Client: How can an antibody grip a surface that mixes charged side chains with exposed hydrophobic ones? That is the problem posed by this site on a DUF3168 domain-containing protein from Oceanospirillaceae.

The target is: MIGMSEQDLYLRLSTAPAITALVGDRVDNGDLPEGKELPAVTFMYVSDRPLNTLLGYTGHSHNRYSISVWANSYRQAKELQAAVIGVMSDQILLGQLPLHERDKKLFRFAIDFSIYE

The starting Fv is: VH: DVQLQESGPSLVKPSQTLSLTCSVTGDSISILLLSWIRKFPGNRLEYMGYVESDGDTFYNPSLKSRISITRDTSKNQYYLDLNSVTTEDTATYYCANLELDYWGQGTLVTVSA VL: DIVLTQSPATLSVTPGNSVSLSCRASQSVVNFLHWYQQKSHESPRLLIKAASIRMSGIPSRFSGSGSGTDFTLSINSVETEDFGMYFCQQDLIELLTFGGGTKLEIK

Computed backbone of the complex, before any changes:
């Protein structure tokens, strides 16, 4: 199992063809800035948990990231969600949360992963 | 863990309003988007719609003129109102999150003269 | 609307044998096709998400495959607890739709 740093996460999301075909270079760490063109992907570090066993700390950790996909339509957001889940298939999917603002034509899924590092 | 539970009357007369409550309890009481689904006699499932955290809604177009889905965040409760019911609205009604991986137990509502 | 057609409507099987249940979409749903089990007097239980991802706690005898318009739920070595209704469901578009179901019953 090969660990994945925050910089590795950015590189993966920003260079994966399945994602870049949909968002181009619109991959950012942090919040979505006001007026940002859509569709886009953002990601944010949420927490870390050292990986422990009954025998002790292994020297590795699982870090929780929230990857959000943003689009102007529900279908576009769903397609981007699928692309992110596919690209992240080697990591642990913790869950996902729809955060739509339909009256603003803003569709968002926040997708949480445990990233081995 | 999240638990969802439907409540309301089991018998409604034609032309009246069917009103149900979904109560949310458990670890994740911030279910932001809650759906209503119904299952007709004969096992047909129909998605009715959902409500967002800000109260905005999506409704199945076939129900749009008759349906209202609302929420009370202070009580962690969600409501379904279906106006002008007929016997064809007899079904088991479920609430669920938008992803449909958490479901209530369902409540059978019979519409009968 | 996206129409999901399940076949067969009823599938009779002897426990221990394997079965496949079909779901066909009227247009591509990519992999946004999910499988549910519903036993009598219970709510639906999500088995398979996104065509092939088995949910936690679901026995390994359940598996899903397919993409686009043709999807299959496979149950290897059916057990008596598996009898009941099975539904497919799509969420590619906001108007979620369900298949008509397949009843799995003892032969």
């Amino acid at each position: 199992m090969i660990g994945m740093s925050e910089q590795d996460l950015y590189l993966r999301l920003s260079t994966a063809p399945a994602i870049t075909a949909l968002v181009g270079d619109r991959v950012d760490n942090g919040d979505l800035p006001e007026g940002k063109e859509l569709p886009a992907v953002t990601f944010m570090y949420v927490s870390d948990r050292p990986l422990n066993t009954l025998l002790g700390y292994t020297g590795h950790s699982h870090n929780r990231y929230s990857i959000s996909v943003w689009a102007n339509s529900y279908r576009q957001a769903k397609e981007l969600q699928a692309a992110v889940i596919g690209v992240m298939s080697d990591q642990i999917l913790l869950g996902q949360l729809p955060l739509h603002e339909r009256d603003k034509k803003l569709f968002r899924f926040a997708i949480d992963f445990s990233i081995y590092e | 863990d999240v638990q969802l539970q439907e409540s309301g009357p089991s018998l409604v007369k034609p032309s009246q309003t069917l009103s149900l409550t979904c109560s949310v309890t458990g670890d994740s009481i911030s279910i932001l988007l809650l759906s209503w689904i119904r299952k007709f006699p004969g096992n047909r499932l129909e998605y009715m719609g959902y409500v967002e955290s800000d109260g905005d809604t999506f409704y199945n177009p076939s129900l749009k003129s008759r349906i209202s889905i609302t929420r009370d965040t202070s009580k962690n409760q969600y409501y379904l109102d279906l106006n002008s019911v007929t016997t064809e609205d007899t079904a088991t009604y479920y609430c669920a999150n938008l992803e449909l991986d958490y479901w209530g137990q369902g409540t059978l509502v019979t519409v009968s003269a | 609307d996206i129409v999901l057609t399940q076949s067969p409507a009823t599938l009779s099987v002897t426990p221990g044998n394997s079965v496949s249940l079909s779901c066909r979409a009227s247009q591509s749903v990519v992999n946004f096709l999910h499988w549910y089990q519903q036993k009598s007097h219970e709510s639906p239980r999500l088995l398979i998400k996104a065509a092939s991802i088995r949910m936690s706690g679901i026995p390994s005898r359940f598996s899903g495959s397919g993409s686009g318009t043709d999807f299959t739920l496979s149950i290897n070595s059916v057990e008596t607890e598996d009898f009941g209704m099975y539904f497919c469901q799509q969420d590619l578009i906001e108007l979620l739709t369900f298949g008509g179901g397949t009843k799995l019953e003892i032969k």

Consultant: It must cover the hydrophobic patches without stranding charges. All structures and binding changes here are computed predictions, not observations. Numbering is sequential along each chain, and residues without a VH or VL label are the target's.

Client: What about tyrosine in place of VH Phe58, which packs against Arg102?

Consultant: That is predicted to be damaging. The antibody sits differently, and the tyrosine only grazes Arg75. The contacts don't explain why one hydroxyl should move it.

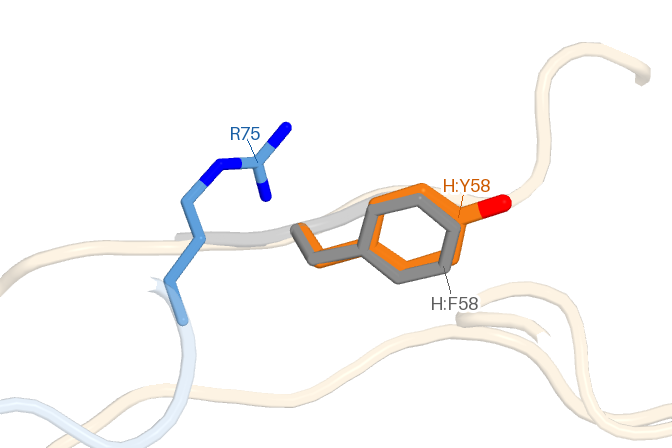
Tyrosine in place of VH Phe58 near Arg75, with the old binder overlaid on the new pose (old side chain gray, new orange, target residues blue). Here and below, any dashes link polar atoms that lie close in one sampled model; the text goes by what most predictions agree on, which may be fewer bonds.

Client: And glutamate in place of VH Tyr50, with serine in place of VH Glu99? The originals rest on Arg102 and Pro98, respectively.

Consultant: Expect sharply reduced affinity. No reliable pose emerges. Both side chains shrink, so lost packing may be responsible.

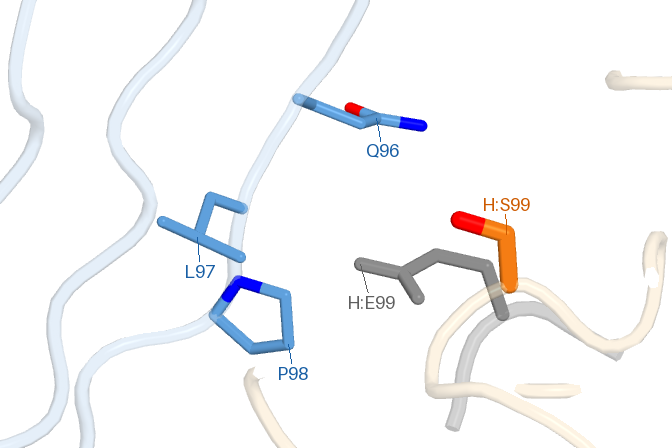
Serine in place of VH Glu99, overlaid on the earlier pose near Gln96, Leu97 and Pro98.

Client: Suppose that serine in place of VH Glu99 comes with tyrosine in place of VH Glu52, which lies against His100 and Arg102.

Consultant: This pair is predicted to be damaging, and its placement is uncertain. The serine is common to both double mutants, but it never appears alone, so we keep the starting design without a clear culprit.

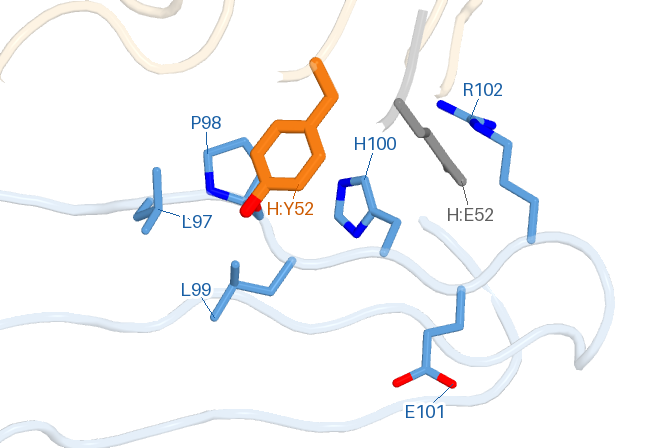
Tyrosine in place of VH Glu52, beside target residues Leu97 to Arg102.

Client: Take proline in place of VH Leu32, asparagine in place of VH Glu52 and tyrosine in place of VH Phe58. The leucine covers Leu97 and Leu99, the glutamate His100 and Arg102, and the phenylalanine Arg102.

Consultant: Together they are expected to enhance affinity, and this becomes the working design. In a shifted pose, the proline brushes Gln96 and Leu97, the asparagine skims Pro98, and the tyrosine packs on Arg102. Some packing is lost, but VH Asp54 no longer crowds the like-charged Asp103. Reduced repulsion may help, though no single mutation can take credit.

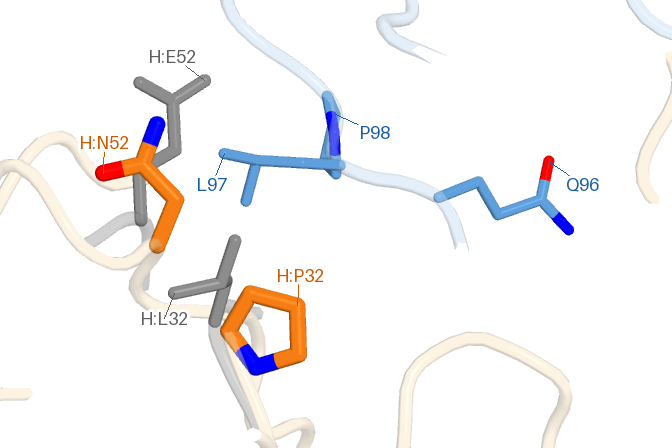
Proline in place of VH Leu32 and asparagine in place of VH Glu52 near Gln96, Leu97 and Pro98, with the old binder overlaid on the new pose.

Client: How about tryptophan in place of both VH Tyr58 and VL Glu94? The tyrosine lies on Arg102, while the glutamate forms a salt bridge with it and touches Tyr74.

Consultant: That is predicted to be severely damaging, with no dependable pose. Tryptophan cannot supply the negative charge, so the lost salt bridge is a plausible cause.

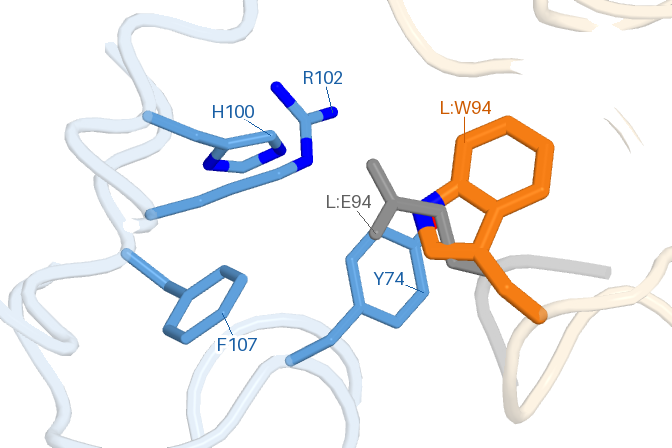
Tryptophan in place of VL Glu94, overlaid on the earlier pose near Tyr74, His100, Arg102 and Phe107.

Client: What of phenylalanine in place of VH Tyr50, now hydrogen-bonded to Arg102, and tyrosine in place of VL Phe32, which contacts Lys78, Glu79 and Ala82?

Consultant: Affinity is expected to fall steeply, and the complex cannot be placed with confidence. One mutation removes a bonding hydroxyl and the other adds one against a helix. Either could be costly.

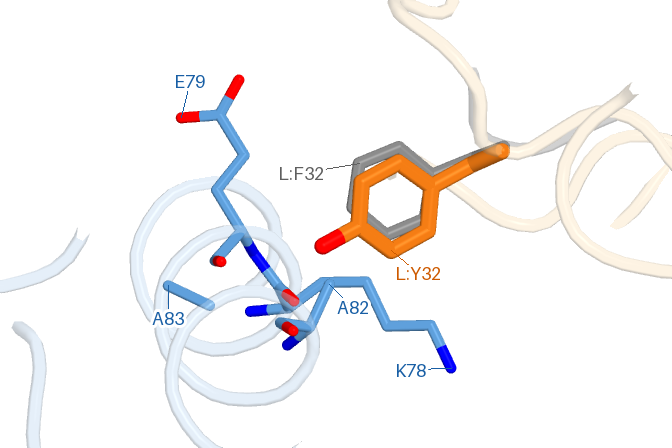
Tyrosine in place of VL Phe32, overlaid on the earlier pose near Lys78, Glu79, Ala82 and Ala83.

Client: VH Glu99 now only grazes Gln96. What does glutamine in its place do?

Consultant: It is predicted to be tolerated, with no real gain, so it isn't kept. Glutamine makes the same faint contact, suggesting that the charge contributes little.

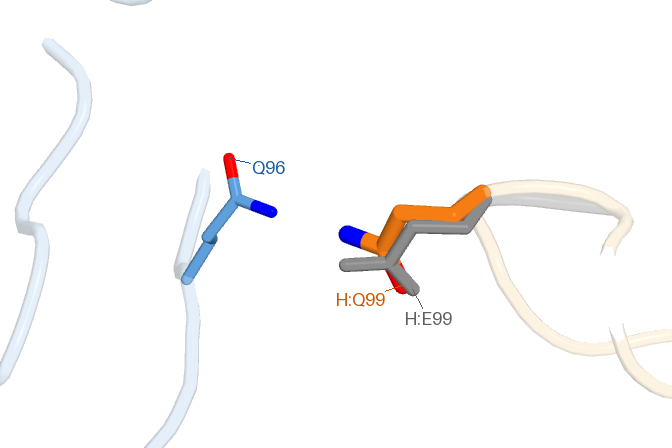
Glutamine in place of VH Glu99, beside Gln96.

Client: And tryptophan alone in place of VH Tyr58, against Arg102?

Consultant: Predicted affinity is about unchanged, and the working design stands. The larger ring still packs on Arg102. That points to the VL Glu94 mutation as the likely problem in the double tryptophan mutant.

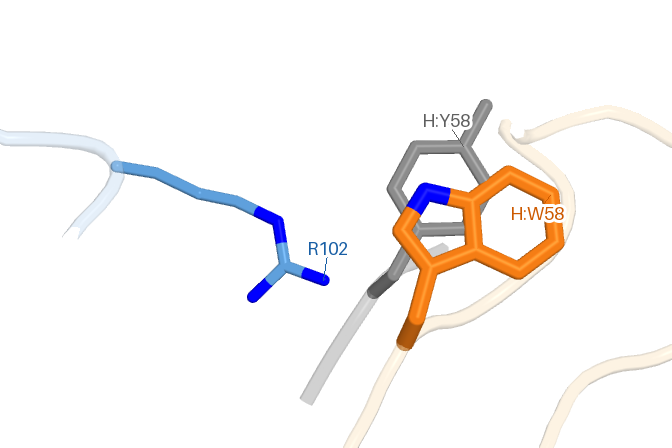
Tryptophan in place of VH Tyr58, beside Arg102.

Client: Now combine glutamine in place of VH Glu99, by Gln96, with phenylalanine in place of VL Leu92, which touches Arg75 and Glu79.

Consultant: The combination is predicted to be advantageous, and both mutations enter the working design. The phenylalanine lies on Arg75, and the glutamine hydrogen-bonds to the Gln96 backbone and packs on Pro98. As the pose shifts, VH Pro32 reaches Leu99 and VH Leu33 gains Leu99 and His100, although VH Tyr50 loses its hydrogen bond. Since glutamine alone made little difference, the ring probably matters, perhaps by reseating the antibody.

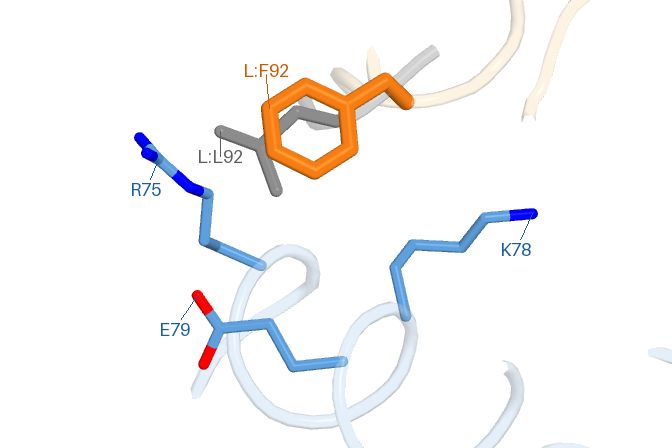
Phenylalanine in place of VL Leu92, near Arg75, Lys78 and Glu79.

Client: Consider tyrosine in place of VH Ser53, glutamate in place of VH Leu98 and threonine in place of VH Gln99. The serine has no steady contact, the other two pack on Pro98, and the glutamine bonds to Gln96.

Consultant: A large loss of affinity is expected. The tyrosine finds Leu99 and the glutamate Leu97, but the threonine scarcely reaches Gln96. The pose moves, and VH Pro32 and VH Leu33 lose Leu99. A charge on this hydrophobic stretch and the missing backbone bond may both hurt.

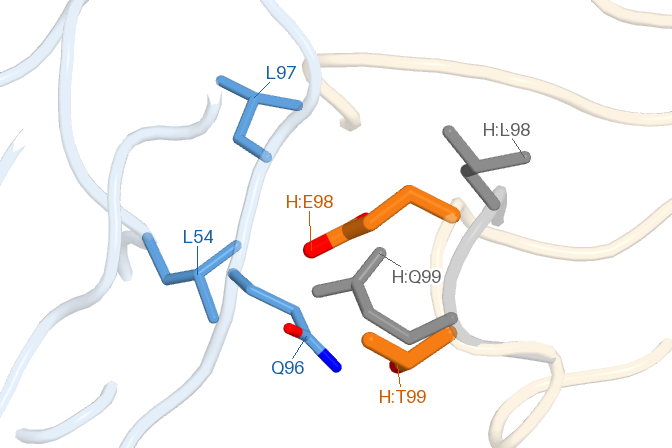
Glutamate in place of VH Leu98 and threonine in place of VH Gln99 near Leu54, Gln96 and Leu97, with the old binder overlaid on the new pose.

Client: What about tryptophan in place of VL Phe32, glycine in place of VL Phe92 and leucine in place of VL Ile93? The first covers Lys78 and Ala82, the second Arg75, and the third just brushes Tyr74.

Consultant: The set is predicted to be very damaging and yields no trustworthy pose. Enlarging one ring and deleting the other probably spoils the fit against the helix.

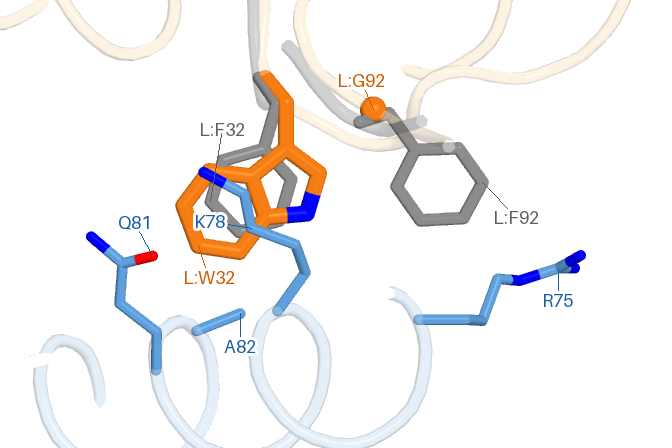
Tryptophan in place of VL Phe32 and glycine in place of VL Phe92, overlaid on the earlier pose near Arg75, Lys78, Gln81 and Ala82.

Client: And just phenylalanine in place of VL Glu94, which touches Tyr74 and pairs with Arg102?

Consultant: That alone is expected to reduce affinity greatly, leaving the pose unresolved. As with tryptophan, a ring seems unable to stand in for the salt bridge, though its bulk may also interfere.

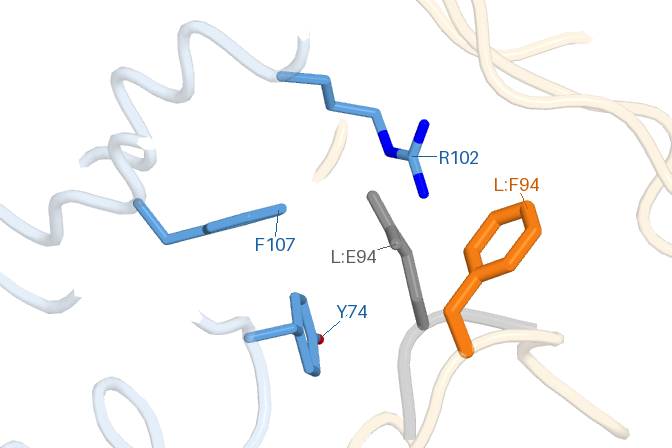
Phenylalanine in place of VL Glu94, overlaid on the earlier pose near Tyr74, Arg102 and Phe107.

Client: Next is arginine in place of VH Ser30, isoleucine in place of VH Leu33 and histidine in place of VH Tyr58. The serine grazes Leu97, the leucine spans Pro98 to His100, and the tyrosine meets Arg102.

Consultant: This mutant is predicted to be damaging. Histidine packs on Arg102 and hydrogen-bonds to it, while arginine still only skims Leu97. Isoleucine misses Leu99, which may account for the decline.

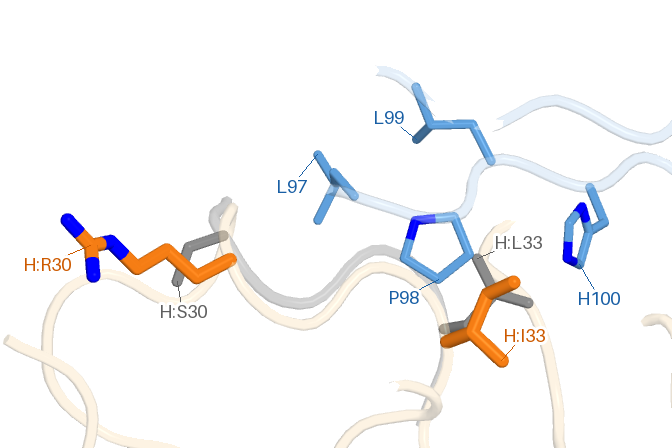
Isoleucine in place of VH Leu33 and arginine in place of VH Ser30, near Leu97 to His100.

Client: Suppose we have glutamate in place of VH Asn52, phenylalanine in place of VH Tyr58 and tyrosine in place of VL Phe92. The asparagine now bonds to the His100 backbone, and the rings lie on Arg102 and Arg75, respectively.

Consultant: Expect reduced affinity. Both rings keep their partners, and the glutamate lies along His100 to Arg102, bonding to the Arg102 backbone. However, VH Leu33 loses Pro98 and Leu99, and VH Asp54 swaps one acidic neighbor, Glu101, for another, Asp103. The lost hydrophobic packing may outweigh the new contacts.

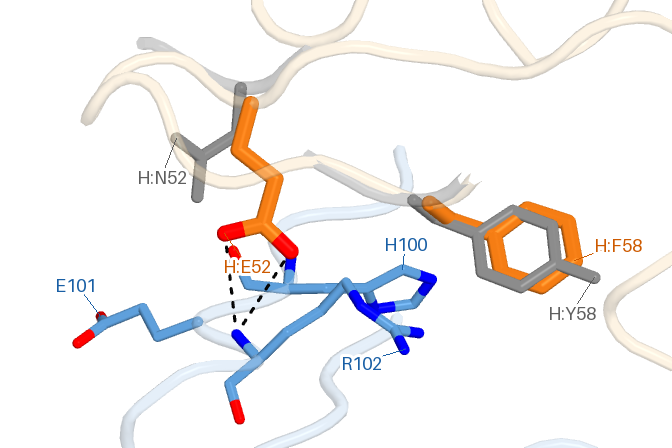
Glutamate in place of VH Asn52 and phenylalanine in place of VH Tyr58, near His100, Glu101 and Arg102.

Client: How about tryptophan in place of VH Ser30, histidine in place of VH Asp56 and glutamine in place of VH Tyr58? The serine brushes Leu97 and the tyrosine rests on Arg102. The aspartate bonds to the backbone of Arg102 and Asp103, close to the latter's charge.

Consultant: The prediction is strongly damaging, without a credible pose. Giving up the backbone bonds and the aromatic packing could cost more than removing a repulsion saves.

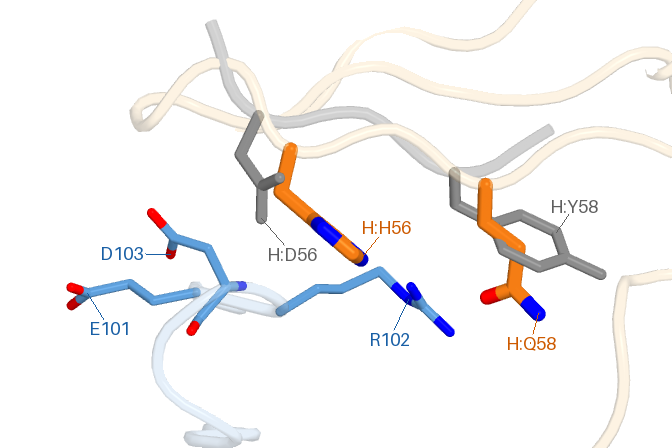
Histidine in place of VH Asp56 and glutamine in place of VH Tyr58, overlaid on the earlier pose near Glu101, Arg102 and Asp103.

Client: What about glutamine in place of VL Asn31, which has no steady contact?

Consultant: It is predicted to be advantageous and joins the working design. Glutamine just reaches Ala82 and Ile85, and the neighboring VL Phe32 gains Gln81. The extra methylene may extend the fit along the helix, though the glutamine's own contacts are light.

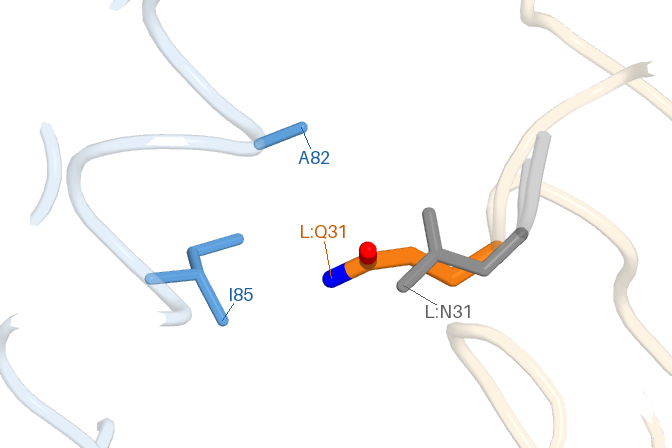
Glutamine in place of VL Asn31, near Ala82 and Ile85.

Client: Take tyrosine in place of VH Asn52, threonine in place of VH Gln99 and leucine in place of VL Phe92. The first two bond to the backbone at His100 and Gln96, respectively, and the ring covers Arg75 and Lys78.

Consultant: Affinity is expected to drop markedly. Tyrosine packs on His100 and threonine on Pro98, but both hydrogen bonds vanish. Leucine retains only Arg75, VH Pro32 loses Leu99, and VH Leu33 loses His100. These losses probably add up.

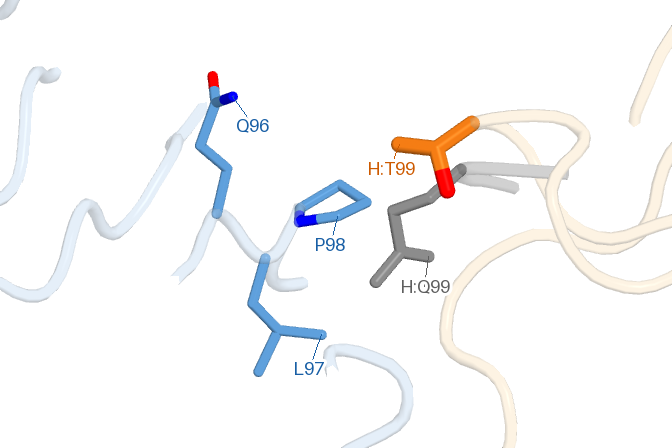
Threonine in place of VH Gln99, near Gln96, Leu97 and Pro98.

Client: And alanine in place of VH Pro32, which touches Leu97 and Leu99, with methionine in place of VH Leu33, which spans Pro98 to His100?

Consultant: The pair is predicted to be tolerated but brings no advantage, so it isn't adopted. Alanine keeps only Leu97, while methionine preserves the leucine's contacts, which may be enough.

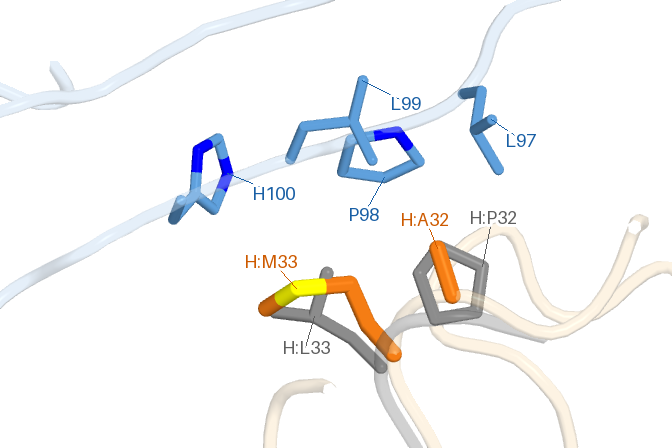
Methionine in place of VH Leu33 and alanine in place of VH Pro32, near Leu97 to His100.

Client: Which design is best overall?

Consultant: The working design with VH Pro32, VH Asn52, VH Tyr58, VH Gln99, VL Gln31 and VL Phe92. It is predicted to bind far better than the start, with moderate confidence in the interface.

Its sequence is: VH: DVQLQESGPSLVKPSQTLSLTCSVTGDSISIPLLSWIRKFPGNRLEYMGYVNSDGDTYYNPSLKSRISITRDTSKNQYYLDLNSVTTEDTATYYCANLQLDYWGQGTLVTVSA VL: DIVLTQSPATLSVTPGNSVSLSCRASQSVVQFLHWYQQKSHESPRLLIKAASIRMSGIPSRFSGSGSGTDFTLSINSVETEDFGMYFCQQDFIELLTFGGGTKLEIK

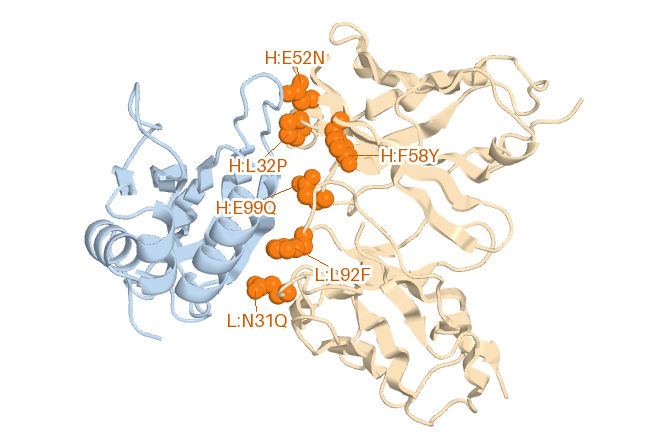
The final complex, with the target pale blue, the binder pale orange and side chains that differ from the start as orange spheres.

Client: So what does this target want from a binder?

Consultant: The predictions favor surrounding Arg102 with a salt bridge from VL Glu94, tyrosine at VH 50, and tyrosine or tryptophan at VH 58. Along Leu97 to His100 they favor nonpolar cover from VH Pro32, VH Leu98 and leucine or methionine at VH 33. VH Asn52, VH Asp56 and VH Gln99 supply hydrogen bonds to the target's backbone. On the helix, the preferred design has phenylalanines at VL 32 and VL 92, VL Asp91 paired with Lys78, and VL Gln31 reaching toward Ile85.

The clearest thing to avoid is an aromatic ring in place of VL Glu94. The predictions also disfavor mutants that uncover Leu99 while giving up other contacts, or that lose the backbone bonds, though that evidence comes from combined mutations.